Substitutions in a minibinder against a bacterial DUF6129 domain-containing protein

The target is a bacterial DUF6129 domain-containing protein, or possibly one domain of it: MITPELLATVAAAARQDPSAAALRQGFGTLHFTECSEDDISPRYRPALDIDTHLLYLISGASGHCLELTNDPAIATGILIAAKADDE

The starting design is a 93-residue minibinder: DRLLREAARWYIERLRRARSPAEMLRVGAELHRRYPRRLRRLRRRNAGNPEIFRRYLFLQDLIQAVAIYDEENFTPRNFEELKARVERAARRQ

Here is the predicted structure of the unmutated complex.
């Protein structure tokens, strides 16, 4: 479960340092990973846009595959996608 | 169109050879270097062609499935499940 309040707090931290490593230190109960927006299937939309990056929700239990989700009620983490330059 | 098939073949074969999570992540990084702008341009040029778009989605879904992991999150169990997915993808190709 990632509430709008929690998402906004993560976004504020990501604006200062968007690295997954830094965010894990500040939000130890959430999963973080990072990639380029080029890696994301067009089936998914970002939950938040912080200018240089897009934040996507991820779901998954420990020991099972992680997946992107549009549903914050089942979200367990956030994927930080760097925006592509060649647009 | 031809580039999509080449990229998918290359990626699937390299993922099939990966023997560890670290190797699989390295394949993903290499793909990102080789094809990132070409794949995006192909998507834009061929968005209206359902057959080409389906081939693009096939590849893009596989790229995303690997990219969601990093060294911290990619467990042996996740690796085995993803390897099985890659084998299924190879058969659909």

Every structure and outcome below is a computational prediction, not a laboratory measurement.

1. The starting design is the first template, meaning the best design so far. Arg40Phe, in helix 2, replaces an arginine that forms salt bridges with target Asp38 and Asp86 and touches target Ala84. The substitution is predicted to be tolerated, and the template stays. The phenylalanine only grazes Asp38, but binder Arg37 and Arg41 now reach that residue, and Arg37 pairs with target Asp39. The neighbouring arginines probably cover for the lost charge.

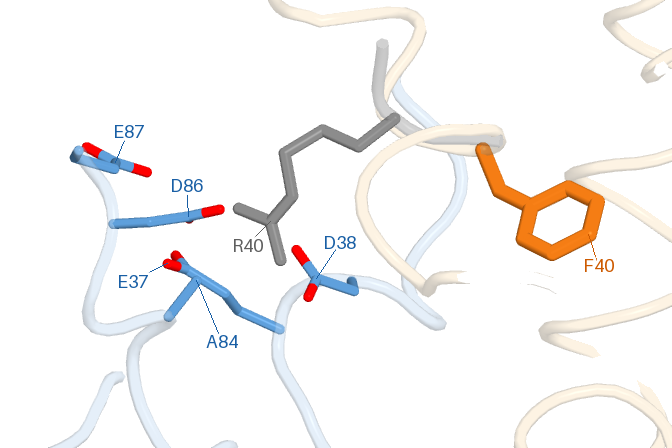
Arg40Phe near target Asp38, Ala84 and Asp86, with the old side chain in gray, the new one in orange and target residues in blue. Here and below, any dashes link polar atoms that lie close in one sampled model; the text counts only contacts that most of the models share.

2. Asn78Thr changes a helix 4 residue that rests against target Cys65. Predicted affinity is essentially unchanged, so Asn78 remains. Threonine meets the same cysteine, suggesting that either small polar side chain can supply this contact.

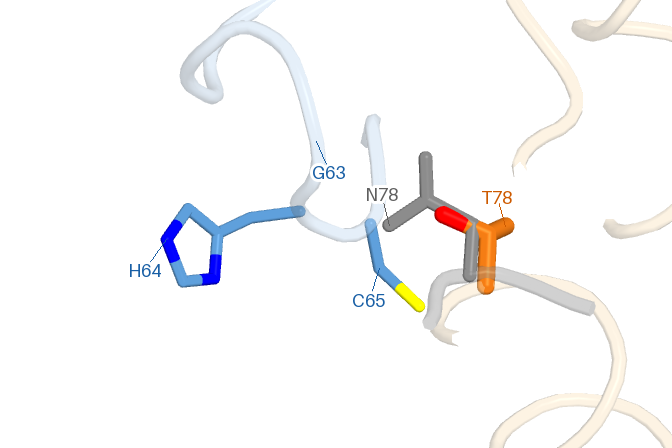
Asn78Thr beside target Gly63, His64 and Cys65.

3. Arg40Asn returns to the binder arginine that bridges target Asp38 and Asp86. The modelled interface holds level, and the substitution is not kept. Asparagine hydrogen-bonds to Asp38, while binder Asn78 gains a bond to the backbone of target Cys65. The original salt bridges seem to add little net benefit, as is common where water competes for the charges.

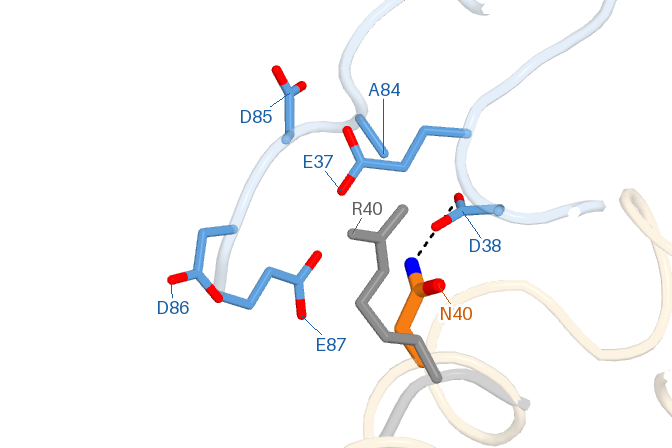
Arg40Asn with target Asp38 and the stretch from Ala84 to Glu87.

4. In helix 3, Tyr56Ile removes a ring that lies against target Pro42. This variant is expected to bind about as well as the template, which is retained. Isoleucine finds no lasting contact, but binder His32 now touches target Asp39, and binder Asn73 hydrogen-bonds to target Thr33. Either the ring contributes little or these gains offset its loss.

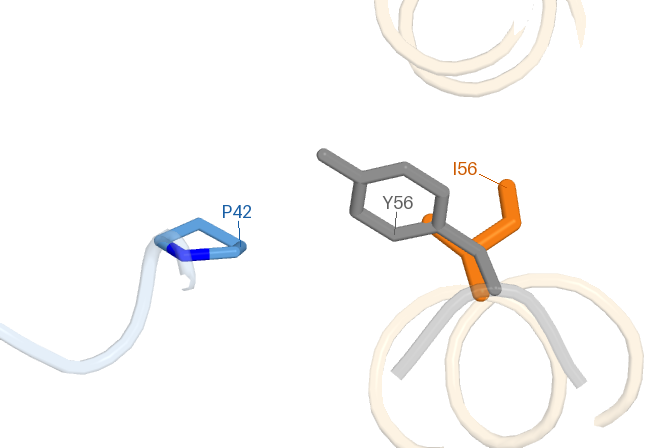
Tyr56Ile next to target Pro42.

5. Asp61Glu lengthens a helix 3 side chain that hydrogen-bonds to target Ser41 and forms a salt bridge with target Arg43. The change is predicted to be tolerated, without displacing the template. Glutamate keeps both interactions, so the site apparently has room for an extra methylene behind the carboxylate.

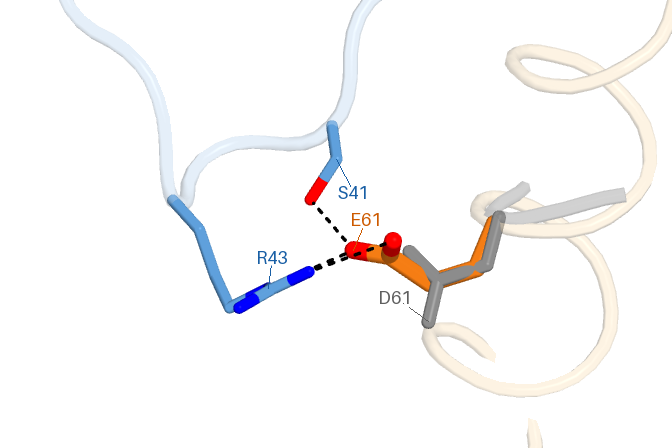
Asp61Glu with target Ser41 and Arg43.

6. Glu72Gln neutralizes a residue in the loop after helix 3 that leans on target Arg24. Predicted binding hardly moves, and Glu72 stays. Glutamine makes the same contact. In the template it is binder Asp70 that forms the salt bridge with Arg24, which may be why the charge at position 72 is dispensable.

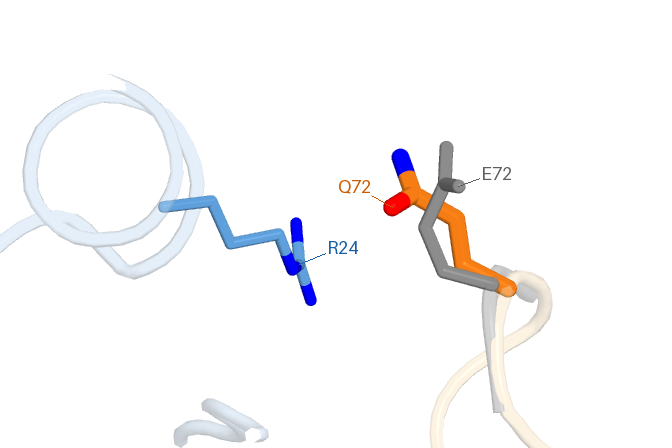
Glu72Gln beside target Arg24.

7. Leu31Gln puts an amide in helix 2, replacing a leucine with no consistent target contact. Predicted affinity increases, and this design becomes the template. Glutamine just brushes target Asp39, binder Pro36 now meets target Asp38, and binder Gln60 shifts a hydrogen bond from the backbone of target Asp39 to that of Ile40. With so little direct contact, the benefit may come from a small adjustment in how the helices sit on this acidic loop.

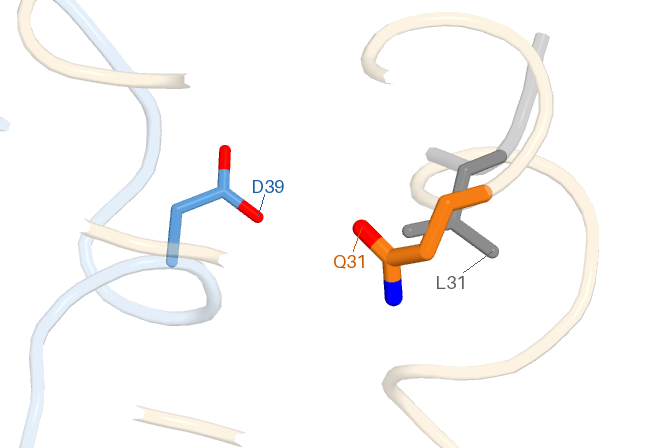
Leu31Gln near target Asp39.

8. Asp61Leu/Ile63Tyr/Arg77Asn alters helices 3 and 4 together. Binder Asp61 engages target Ser41 and Arg43, Ile63 sits against target Asp39, and Arg77 skims target Gly63 and His64. The combination is predicted to be severely damaging and is discarded. No reliable bound arrangement emerges, so there are no new contacts to read. Losing the carboxylate or crowding Asp39 with a large ring could each contribute, but this step cannot separate the substitutions.

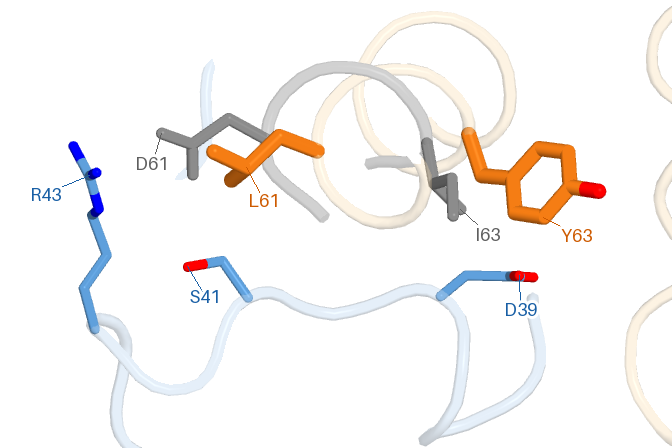
Asp61Leu and Ile63Tyr with target Asp39, Ser41 and Arg43.

9. Arg77Glu reverses the charge of the helix 4 residue that lightly touches target Gly63 and His64. The design is predicted to bind much as before, leaving the template in place. Glutamate settles against Gly63, and binder Arg40 adds a contact with target Asp38. Neither residue at position 77 forms a salt bridge with the target, which probably explains the indifference to charge.

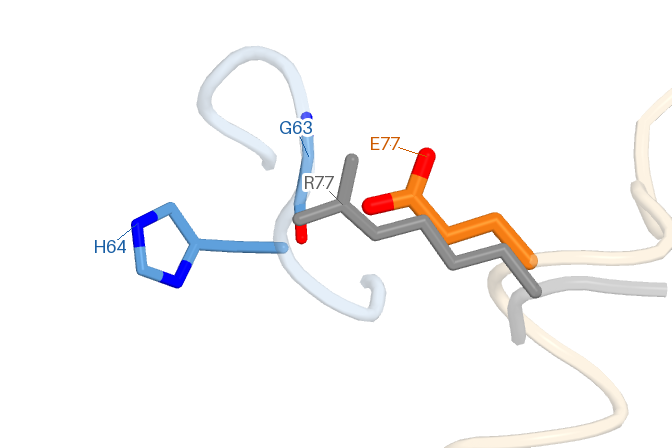
Arg77Glu alongside target Gly63 and His64.

10. Arg37Pro/Tyr56Glu/Ala67Glu spans helices 2 and 3. In the template, Arg37 has no persistent partner on the target, Tyr56 lies on target Pro42, and Ala67 touches target Asp39. The modelled interface deteriorates sharply, and none of the changes is kept. Glu67 brings a negative charge close to Asp39, Glu56 loses the Pro42 contact, and Pro37 only grazes target Asp38 and Asp86. Binder Pro36 and Phe53 also lose contacts. Charge repulsion is a plausible cause, as is distortion of helix 2 by the new proline, though neither is tested alone.

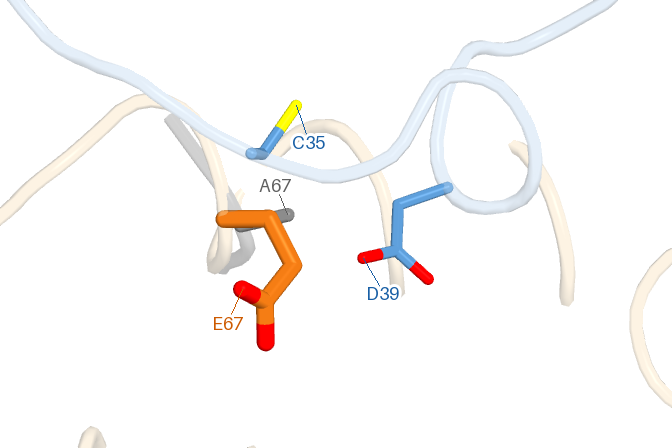
Ala67Glu with target Cys35 and Asp39.

11. Asn73Asp adds a charge to a binder loop residue that contacts target Leu66. The substitution is predicted to be neutral and is not carried forward. Aspartate stays against Leu66 and hydrogen-bonds to target His31, while binder Ile68 loses touch with target Ile58 and Leu68. The polar gain and the hydrophobic loss may roughly cancel.

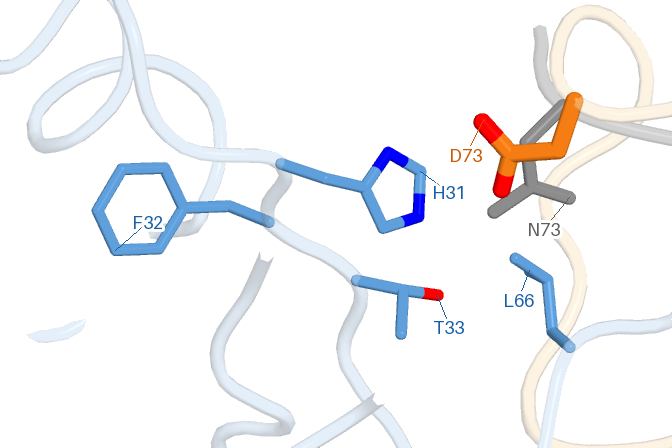
Asn73Asp among target His31, Phe32, Thr33 and Leu66.

12. His32Arg/Ile68Pro/Arg77Glu involves helices 2, 3 and 4. Binder His32 hydrogen-bonds to target Asp39, and Arg77 skims target Gly63 and His64. Binder Ile68 bonds through its backbone to target Thr33 and nestles among target Ile58, Leu66, Glu67, Leu68 and Leu79. Predicted affinity stays about level, so the template stands. Proline keeps the Thr33 bond but, of that cluster, touches only Leu66 and Leu79. New salt bridges, from binder Arg32 to target Asp39 and from binder Arg85 to target Glu67, may compensate, so the proline cannot be assumed harmless by itself.

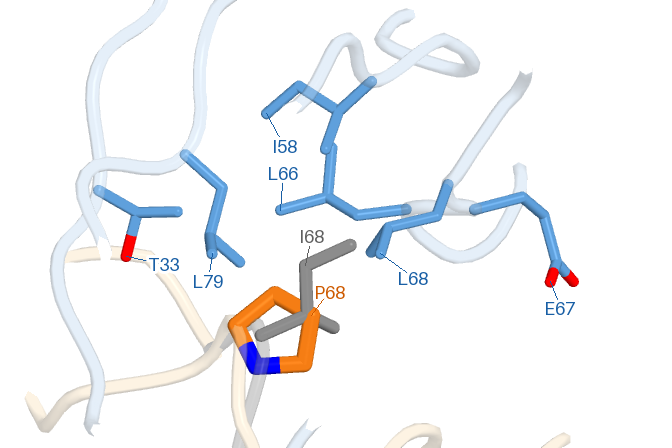
Ile68Pro with target Thr33, Ile58, Leu66, Glu67, Leu68 and Leu79.

13. Tyr69Ile replaces the loop tyrosine just after helix 3, which lies against target Leu66 and hydrogen-bonds to its backbone. The variant is expected to be a weaker binder, and Tyr69 is retained. Isoleucine touches target Cys65 instead and makes no such bond. Binder Ile68 also loses target Ile58, and binder Asn73 loses Leu66. The tyrosine probably supplies both a polar anchor and a broad surface that helps seat its neighbours.

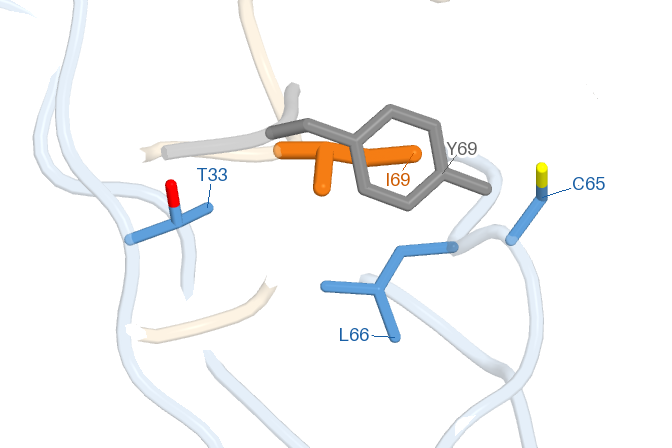
Tyr69Ile near target Thr33, Cys65 and Leu66.

14. Gln60Ala truncates a helix 3 residue that hydrogen-bonds to the target backbone at Asp38 and Ile40 and touches target Ser41 and Pro42. The loss is predicted to be tolerated, though the template does not change. Alanine keeps only the Ser41 contact. The glutamine's bonds may do little more than repay the cost of desolvating and ordering a flexible side chain.

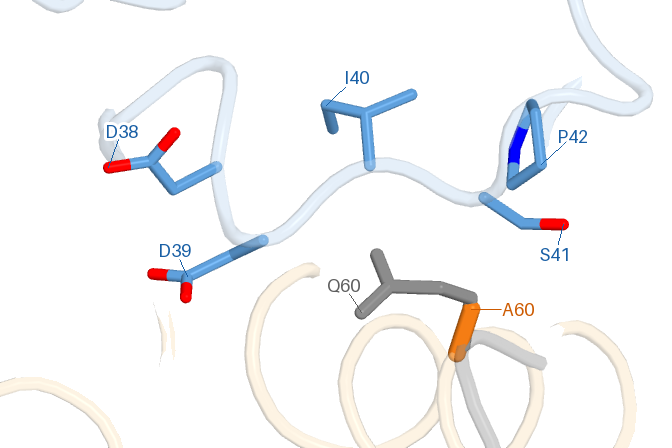
Gln60Ala along the target loop from Asp38 to Pro42.

15. Ile63Val trims one carbon from the helix 3 side chain that rests on target Asp39. The substitution is predicted to be advantageous and joins Leu31Gln in the template. Valine still touches Asp39, and binder Arg40 gains a contact with target Asp38. A smaller branched residue may let the loop fit more comfortably, although the contacts change too little to establish this.

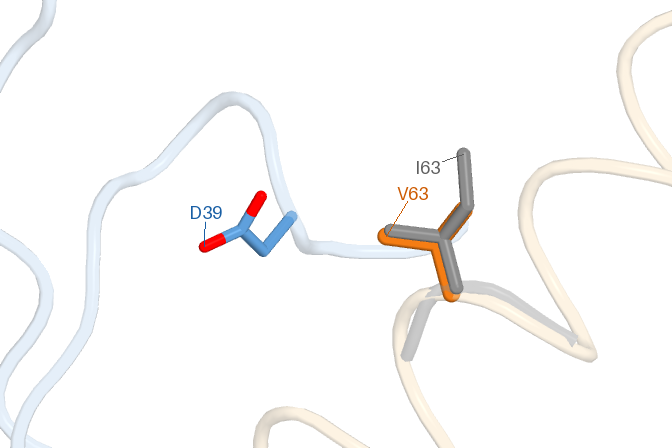
Ile63Val beside target Asp39.

16. Pro36Gly/Phe53Arg/Gln60Lys changes residues facing the same target loop. Binder Pro36, in helix 2, touches target Asp38, and Phe53, in helix 3, touches target Pro42. Binder Gln60 bonds to the Asp38 backbone and lies across target Ser41 and Pro42. The modelled interface improves, and all three substitutions enter the template. Lysine reproduces the glutamine's contacts, Gly36 scarcely reaches Asp38, Arg53 has no stable target partner, and binder Ile68 loses target Leu79. These contacts do not explain the gain. Extra positive charge near an acidic surface may help, as may removing a helical proline, but no single substitution can be credited.

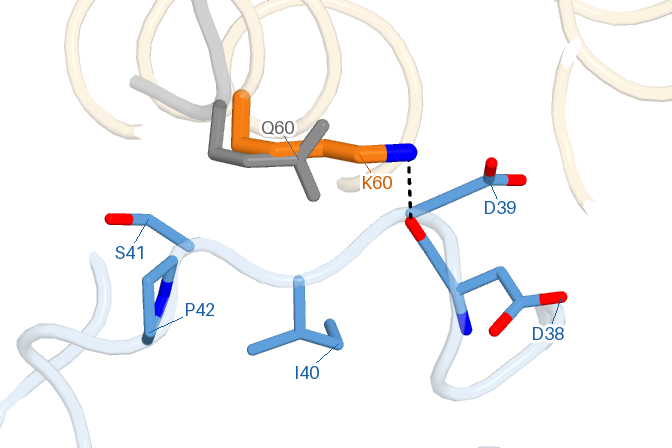
Gln60Lys with target Asp38, Asp39, Ile40, Ser41 and Pro42.

17. Ile68Met places an unbranched side chain at the end of helix 3, where isoleucine contacts target Ile58, Leu66, Glu67 and Leu68 and bonds through its backbone to target Thr33. This design is predicted to bind worse and is set aside. Methionine keeps all those partners, while binder Asn73 loses its hydrogen bond to Thr33 and binder Leu82 gains a contact with target Cys65. The longer, more flexible chain may cost more to order or may nudge the adjoining binder loop.

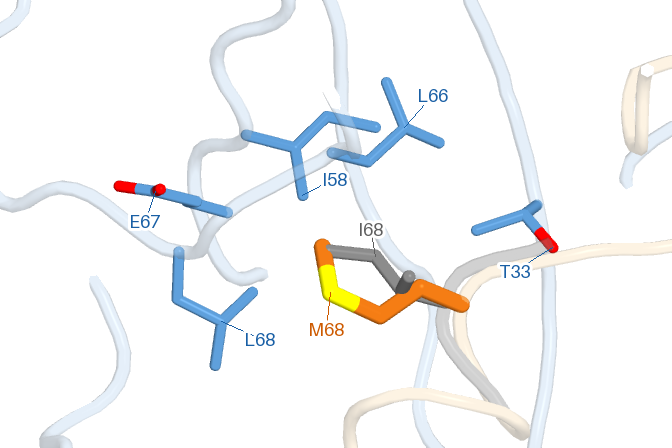
Ile68Met among target Thr33, Ile58, Leu66, Glu67 and Leu68.

18. Asp61Leu, now on its own, replaces the helix 3 carboxylate that engages target Ser41 and Arg43. Predicted affinity decreases steeply, so Asp61 stays. Leucine touches both residues but can form neither the hydrogen bond nor the salt bridge, and binder Lys60 loses contact with target Pro42. Since glutamate is tolerated here, the carboxylate appears to be what matters. Its loss could also account for much of the result in step 8, although the template differs.

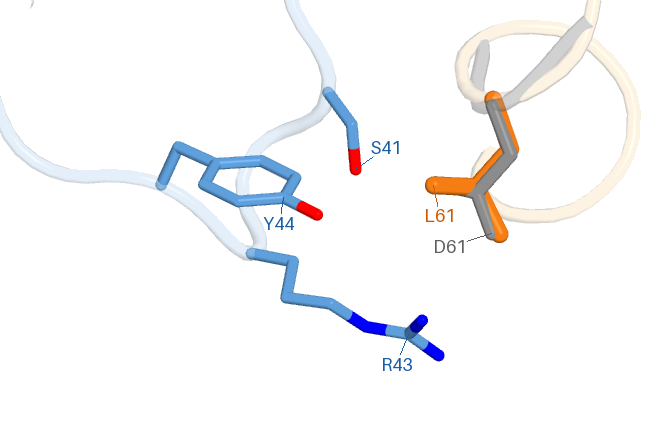
Asp61Leu near target Ser41, Arg43 and Tyr44.

The best design overall is the template from step 16, carrying Leu31Gln/Pro36Gly/Phe53Arg/Gln60Lys/Ile63Val. It is expected to be a much stronger binder than the starting design, and its interface is modelled with confidence.

Its sequence is: DRLLREAARWYIERLRRARSPAEMLRVGAEQHRRYGRRLRRLRRRNAGNPEIRRRYLFLKDLVQAVAIYDEENFTPRNFEELKARVERAARRQ

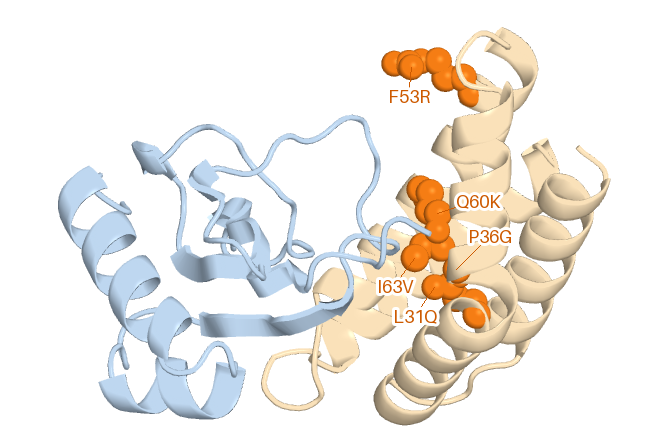
The whole final complex, with the target in pale blue, the binder in pale orange and the side chains that differ from the start as orange spheres.

The predictions favor a binder that lays helix 3 along the target loop from Asp38 to Tyr44. The clearest preference is for a carboxylate at binder position 61, either aspartate or glutamate, to meet target Ser41 and Arg43. Farther along, they favor isoleucine over methionine at binder position 68, against target Ile58, Leu66 and Leu68, and tyrosine over isoleucine at 69, where it bonds to the backbone of target Leu66. Binder Gln64 also bonds to the target backbone, and binder Asp70 pairs with target Arg24, but neither is varied, so their importance is untested.

Around target Asp38 and Asp39, predicted binding benefits from a polar glutamine at binder position 31, a compact valine at 63, and Gly36, Arg53 and Lys60 taken as a set. None of these gains comes with a new salt bridge, which suggests that fit and overall charge matter here. Binder positions 40, 56, 60, 72, 73, 77 and 78 accept the single substitutions tried, even some that remove attractive-looking contacts.

The predictions argue against putting a hydrophobic residue in place of the acid at binder position 61, and against treating hydrophobic side chains as interchangeable at 68 and 69. More tentatively, because the evidence comes only from combined substitutions, they discourage a bulky ring at 63, a proline at 37, and added negative charge facing the acidic loop, particularly at 67 beside target Asp39.